# Fitting a nanobody to a Marinobacter sulfurtransferase

This site on a rhodanese-related sulfurtransferase from Marinobacter mixes exposed hydrophobic side chains with arginines and glutamates. A binder has to cover the greasy parts while leaving the charges access to water or a polar partner. Every structure and outcome here is computed, with no affinity measurements behind it.

Target: MEQVITKKVQPEQVHERVAAGAVLVDVREHDYYSRFHLPEAINISVRAINLQAPDVLTDRDQEIICYCNGGTRGPRAAKALMELGYRNVAVLDGGLRRSMSMFEGQ

Starting nanobody: QVQLQESGGGLVQAGGSLRLSCAASGQITSNYAIGWFRQAPGKEREFVALILLRDGSTYYADSVQGRFTISRDNAETTVYLQMNSLKPEDTAVYYCAAVDLRKPTLRNLFSYWGQGTQVTVSS

Predicted structure:
């Protein structure tokens, strides 16, 4: 069995990556996403990756940054995307919970 | 503009309880979320709890789930954090923070922060 090493993006890097063209993907279920999600994120639940990702994420080379609350769904979604042929997939380290704590210097 | 003032911190023995209050003033609407964060000396600030003002939905960090409860009053101007079964590891400065969910940014998800209130849990 081949181990998949998932690239991690730190919360502090996300703004620059998205400004450079990365797509931020919230992989939680839609009802969680609709209540609260990171700015600019789209929603493709981990269970819907195989069905929905090809229609939504049309560029196989675009950087994709997946996140969940902080658990295992981000890495699972990243693995599923890589198996579909997406070549530049990362996971947000610490998920939504860690990003919520992020604080620009005052 | 939104201003936040925390209160209710103090010294408590392990196993005890405290209730923190966050008084919000200014242009707070139902599109806001208000949360509690904490920072222990030498550690990163961490998320504790969040309440969405539109429907009252709540979210908790794993470390406080089942022990802490976030709630709000009927006027939606004060948010509370009830902290039960306190442990020495809960010792930190607790901050209230707010965000307009229609205007969040990736640099600073929460735009407004209080001054903090110290909670110390003795063994």
């Amino acid at each position: 069995m081949e181990q998949v090493i998932t690239k991690k993006v730190q919360p502090e890097q996300v703004h620059e990556r998205v400004a450079a063209g990365a797509v931020l993907v919230d992989v939680r279920e839609h009802d969680y996403y609709s209540r609260f999600h990171l700015p600019e994120a789209i929603n493709i639940s981990v269970r819907a990756i195989n069905l929905q990702a090809p229609d939504v994420l049309t560029d196989r080379d675009q950087e994709i940054i997946c996140y969940c609350n902080g658990g295992t769904r981000g890495p699972r979604a990243a693995k599923a995307l890589m198996e579909l042929g997406y070549r530049n997939v990362a996971v947000l380290d610490g998920g939504l919970r860690r990003s919520m704590s992020m604080f620009e210097g005052q | 503009q939104v201003q936040l003032q925390e209160s209710g911190g103090g010294l408590v023995q392990a196993g005890g309880s405290l209730r923190l209050s966050c008084a919000a003033s200014g242009q707070i609407t139902s599109n806001y979320a208000i949360g509690w964060f904490r920072q222990a000396p030498g550690k990163e600030r961490e998320f504790v709890a969040l309440i969405l003002l539109r429907d009252g939905s709540t979210y908790y960090a794993d470390s406080v789930q089942g022990r802490f409860t976030i709630s709000r009053d009927n006027a939606e101007t004060t948010v509370y954090l009830q902290m039960n079964s306190l442990k020495p590891e809960d010792t930190a400065v607790y901050y209230c923070a707010a965000v307009d969910l229609r205007k969040p940014t990736l640099r600073n998800l929460f735009s407004y922060w209080g001054q903090g209130t110290q909670v110390t849990v003795s063994s």

Numbering is sequential along each chain, with no antibody scheme. Substitutions are always in the binder, and each mutant is built on and compared with the incumbent, the best design so far.

Initially, the binder's framework residues F37, R45, F47 and W113 cover the target's R97, M100, S101 and F103. CDR2 meets target R35 and F36, while CDR3 reaches across to target V14, H15, V18 and P39.

## CDR2 and CDR3 contacts

I'd call L52Y/Y59H a predicted loser for binding. Binder L52 originally packs against target R35, while Y59 only grazes target Y32 and R35. The mutant has no reliable pose to inspect. Tyrosine may be too bulky at 52, but either substitution could be responsible.

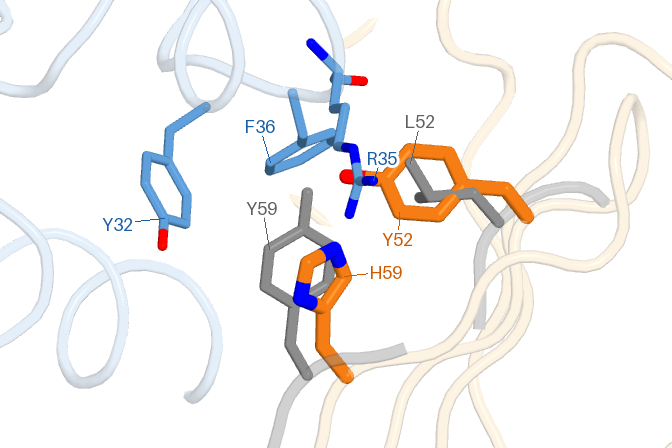
L52Y/Y59H near target Y32, R35 and F36, with old side chains gray, new ones orange and target residues blue. These views use one predicted model apiece and draw its polar contacts as dashes; only those that persist from model to model count as bonds in the text.

The model says L101R/R107K weakens the interface. In the incumbent, L101 lies against target F36, and R107 rests on target H15 while forming a salt bridge with target E104. The mutant puts a charge at a hydrophobic contact and trades a flat guanidinium for an amine. Either could hurt, and no convincing pose emerges.

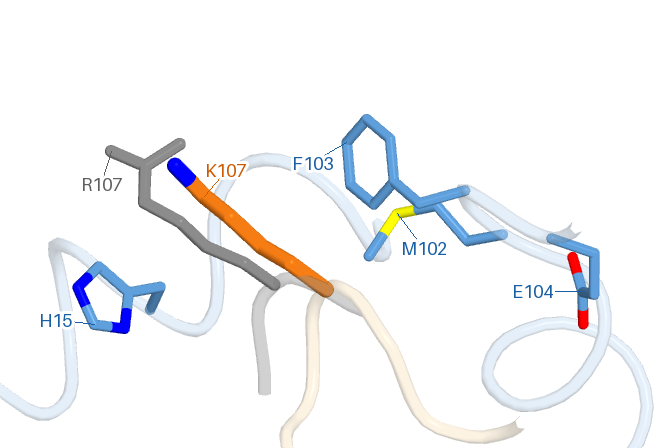
R107K beside target H15, M102, F103 and E104.

The predicted outcome of R107N is a loss of binding. Its placement is uncertain, but asparagine is short and neutral, so it probably cannot replace arginine's contacts with target H15 and E104.

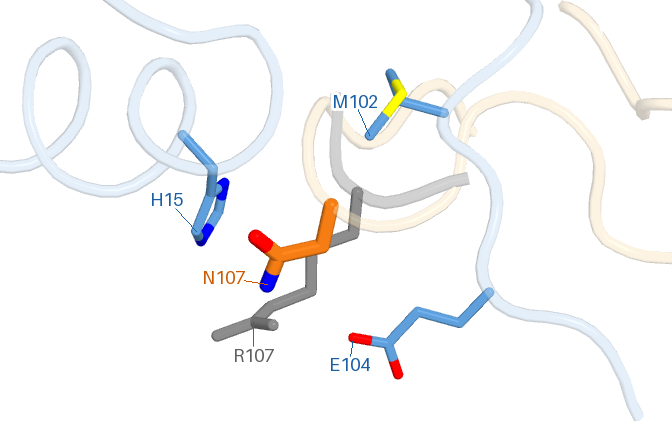
R107N with target H15, M102 and E104.

## CDR2 beside target R35

With D55L, modelled binding comes out weaker than for the incumbent. Binder D55 has no persistent target contact at this stage, and the mutant finds no settled pose, so contacts don't explain the loss. Removing a negative charge near target R35 is one possible cause.

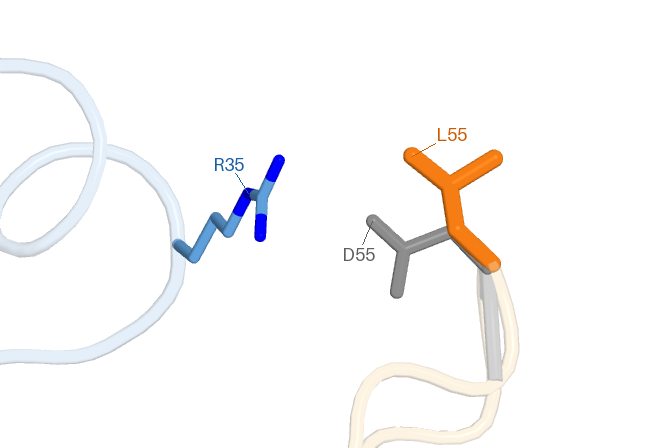
D55L near target R35, overlaid on the earlier design's pose.

I'd call D55R/L101R another predicted loser, again without a trustworthy pose. It adds positive charge near target R35 and removes the leucine covering target F36. Both changes look unfavorable, but their effects can't be separated.

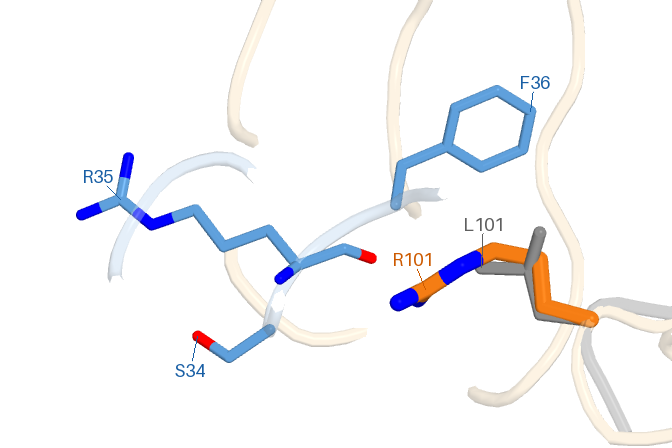
L101R near target S34, R35 and F36, overlaid on the earlier design's pose.

The model says D55G/Y59R weakens the interface. Neither original side chain makes a firm contact, and the mutant cannot be placed with confidence. My guess is electrostatics, since it drops an acid and adds a base opposite an arginine-rich surface.

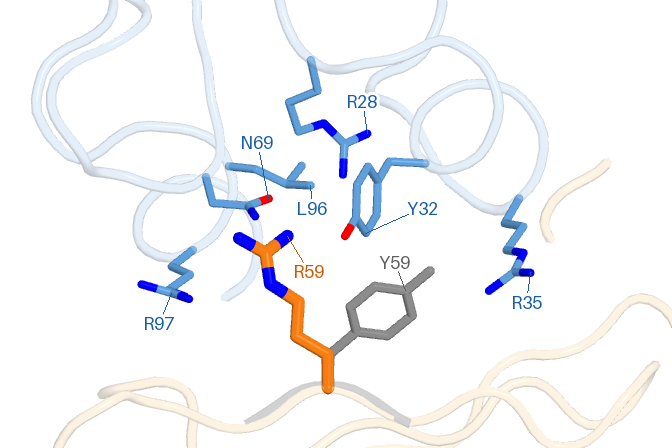
Y59R among target R28, Y32, R35, N69, L96 and R97, overlaid on the earlier design's pose.

The computed outcome of D55N is a loss of binding, with no dependable pose. Asparagine keeps nearly the shape of aspartate, which suggests that the charge matters even without a steady contact.

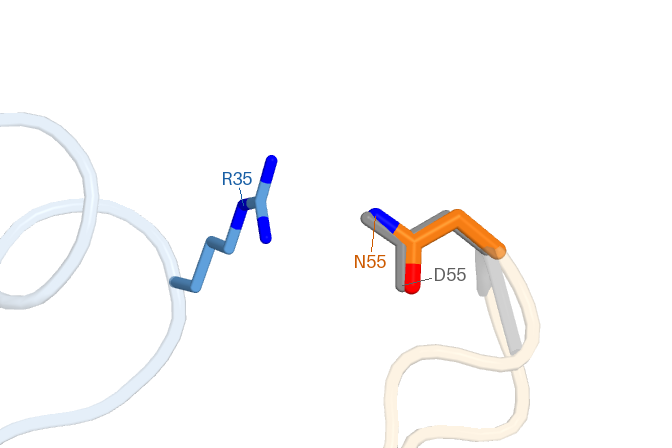
D55N near target R35, overlaid on the earlier design's pose.

## The hydrophobic patches and their rim

With L106W, predicted binding comes out weaker than for the incumbent. Binder L106 nestles among target V14, H15, V18 and P39. The mutant's pose is unresolved, but a rigid indole plausibly fits this hollow less well than leucine.

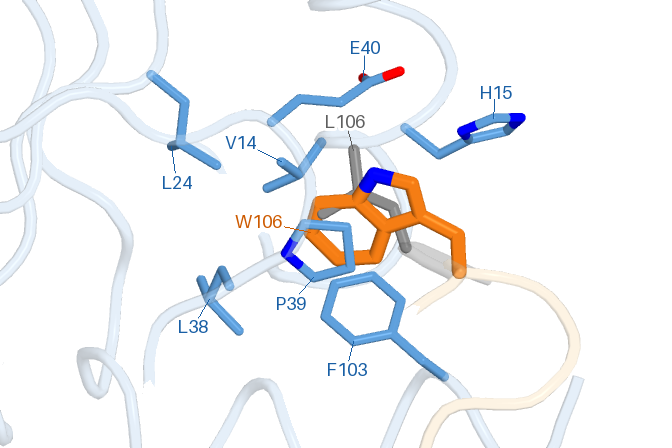
L106W among target V14, H15, L24, L38, P39, E40 and F103.

I'd call Y59Q a big predicted winner, and it becomes the incumbent. Tyrosine skims target Y32 and R35, whereas glutamine lightly touches target F36 and R97. Binder F110 gains packing on target F36, while binder D62 loses its salt bridge to target R97 and binder L109 loses contact with target L38. Such faint contacts at 59 hardly explain the gain, though a slimmer, flexible side chain may let the surfaces settle together.

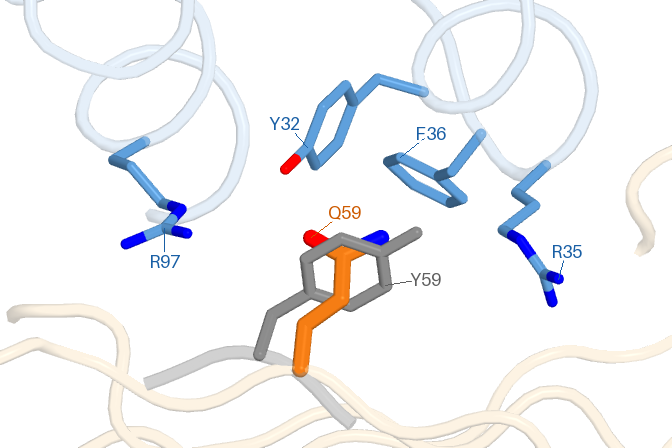
Y59Q with target Y32, R35, F36 and R97.

The model says D55R/L101I greatly weakens the interface, leaving no credible pose. The charge reversal near target R35 is again suspect, but isoleucine's earlier branch could also spoil the packing that L101 makes on target F36.

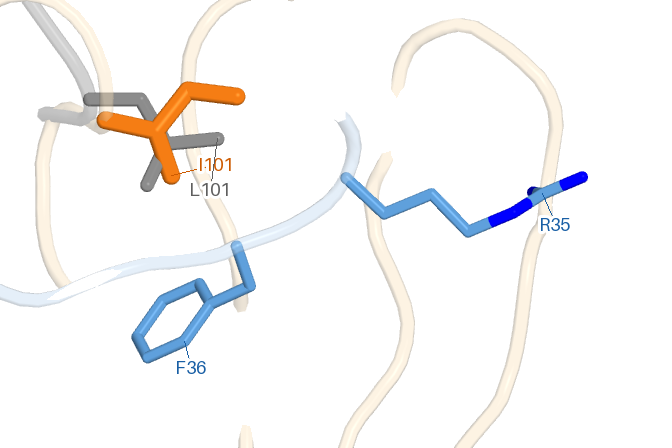
L101I near target R35 and F36, overlaid on the earlier design's pose.

The predicted outcome of L50V/R107L is a large loss of binding. In this incumbent, L50 packs on target F36, and R107 both packs against and hydrogen-bonds to target H15. Valine has less reach, and leucine's side chain cannot hydrogen-bond. With the pose undetermined, I can't apportion the blame.

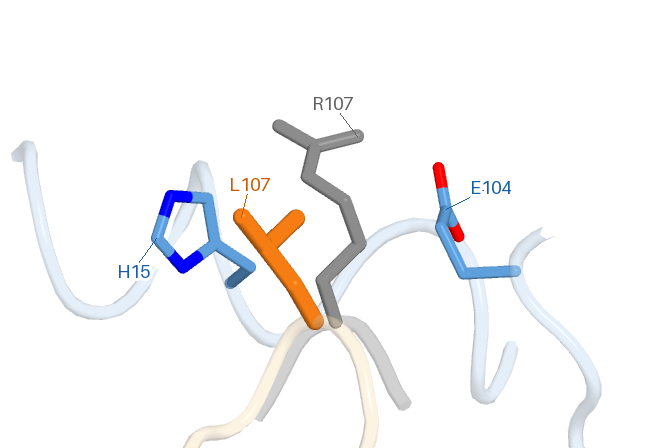
R107L beside target H15 and E104.

With S57W/P104A, modelled binding comes out stronger than for the incumbent, so both substitutions carry forward. Serine only brushes target R35, while tryptophan packs against it and target Y32. Alanine loosens the contact that proline makes with target P39. Elsewhere, binder A33 meets target F36, and target R97 gains a backbone hydrogen bond from binder Y60 and its salt bridge with binder D62. An indole suits an arginine neighbor, so I suspect W57 helps, but neither substitution is tested alone.

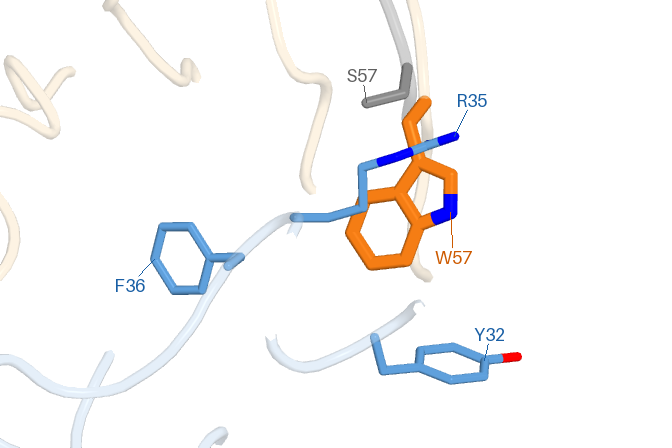
S57W with target Y32, R35 and F36.

## CDR3 along the target's tail and hollow

I'd call N108F a predicted winner, and it is the new incumbent. By now N108 makes only a glancing contact with target E104, whereas phenylalanine packs along target M102, F103 and E104. The added nonpolar burial apparently outweighs losing the contacts from binder A33 to target F36 and binder D62 to target R97.

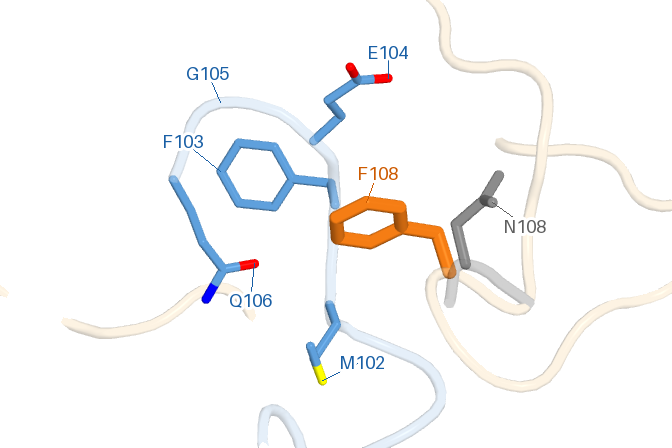
N108F beside target M102, F103, E104, G105 and Q106.

The model says L106Y/F108D greatly weakens the interface. Tyrosine keeps most of leucine's contacts and hydrogen-bonds to the backbone of target P39, but loses target L38. Aspartate gives up the ring's packing and only skirts target F103, E104 and G105, bringing like charges together. Binder R107 also loses its hydrogen bond to target H15.

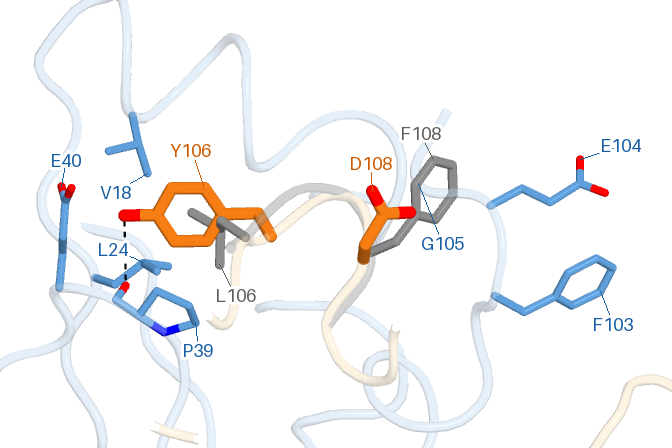
L106Y/F108D with target V18, L24, P39, E40, F103, E104 and G105.

The computed outcome of F110W is a large loss of binding. Phenylalanine packs on target F36 and M100. Tryptophan keeps the former but swaps the latter for a hydrogen bond to that methionine's backbone. Binder F108 comes off target M102 and F103, and binder Q59 loses a hydrogen bond it has by now formed with target R97. The larger ring seems to displace its neighbors, at a cost that new polar contacts from binder R45 and D62 don't repay.

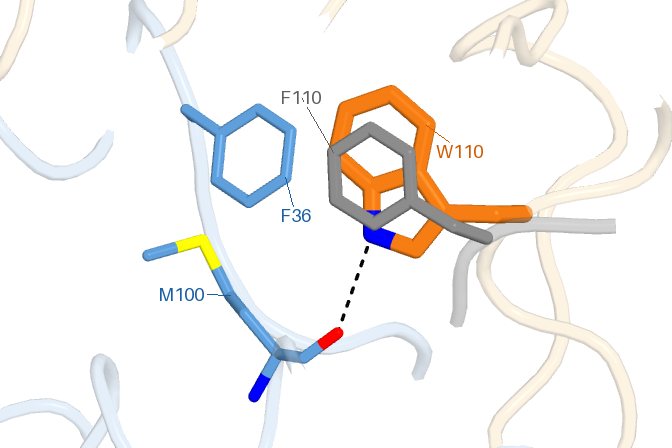
F110W between target F36 and M100.

With L106Y alone, predicted binding comes out weaker than for the incumbent. Tyrosine hydrogen-bonds to target E40 and the backbone of target P39, and binder A33 regains target F36, but leucine's contact with target L38 disappears. As with tryptophan, I infer that shape matters most here. The loss is milder than with L106Y/F108D, implicating F108D in the extra damage.

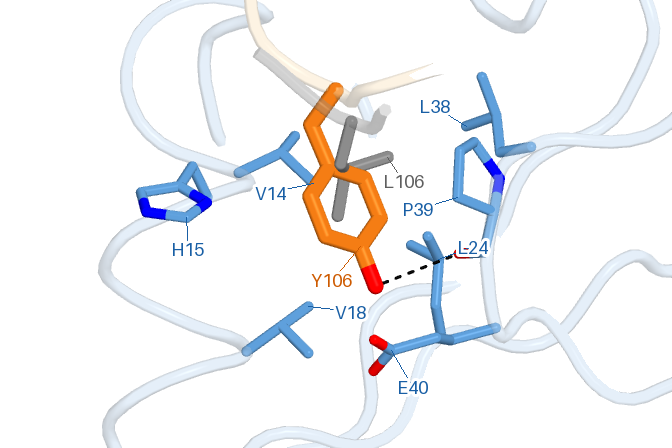
L106Y among target V14, H15, V18, L24, L38, P39 and E40.

## The CDR2 edge

I'd call D55E neutral for predicted binding, so the incumbent stays. Binder D55 now forms a salt bridge with target R35, and glutamate preserves it, while binder D62 pairs with target R97 again. Given the losses with leucine and asparagine, charge appears to matter more than length.

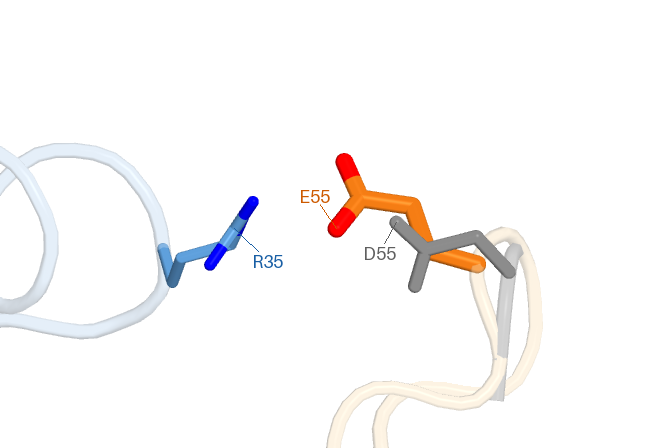
D55E beside target R35.

The model says L52V leaves the interface about as strong, and it is not carried forward. Leucine's packing on target R35 fades to light contact with target R35 and F36. Binder A33 regains target F36 and binder D62 regains target R97, which may compensate.

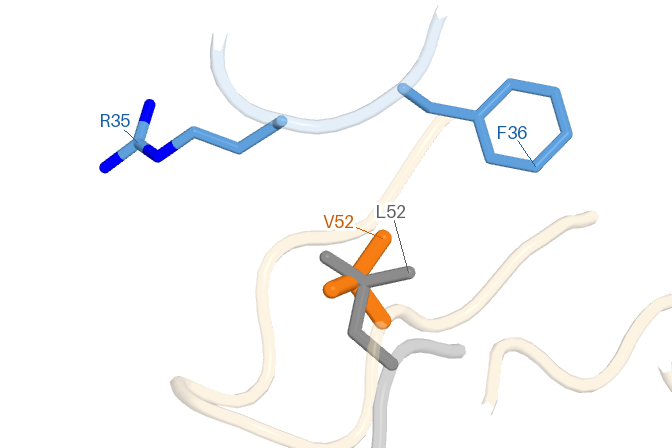
L52V with target R35 and F36.

## What this target wants

The best design carries S57W/Y59Q/P104A/N108F. It is predicted to bind far better than the start, with a confidently modelled interface.

Final nanobody: QVQLQESGGGLVQAGGSLRLSCAASGQITSNYAIGWFRQAPGKEREFVALILLRDGWTQYADSVQGRFTISRDNAETTVYLQMNSLKPEDTAVYYCAAVDLRKATLRFLFSYWGQGTQVTVSS

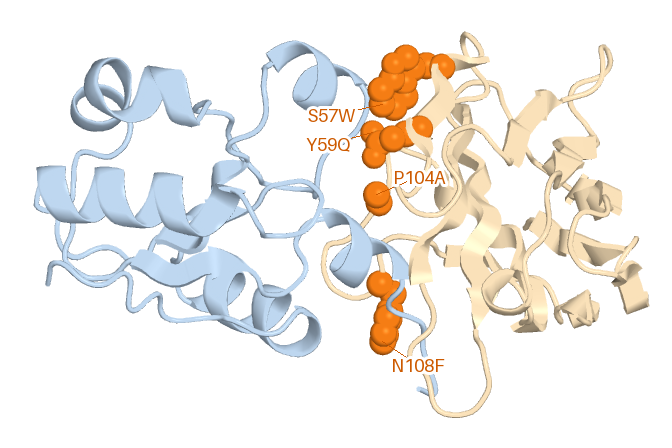
The final complex, with the target pale blue, the binder pale orange and side chains that differ from the start as orange spheres.

The predictions favor a closely fitted hydrophobic center. That means binder L106 in the hollow of target V14, H15, V18, L24, L38 and P39, binder F110 across target F36 and M100, and binder F108 along target M102 to E104. Binder L50, L101 and L109 also cover target F36, though none is tested alone, and the unchanged framework packs on target R97, M100, S101 and F103.

At the rim, they favor an acid at binder 55 and probably tryptophan at 57 for target R35, glutamine at 59 for target R97, and arginine at 107 for target H15. Binder 52 accepts leucine or valine.

They argue against large aromatics at binder 106, tryptophan at 110, aspartate at 108, and losing the charge at 55 or 107. Extra hydrogen bonds do not appear to make up for disturbed packing in the center.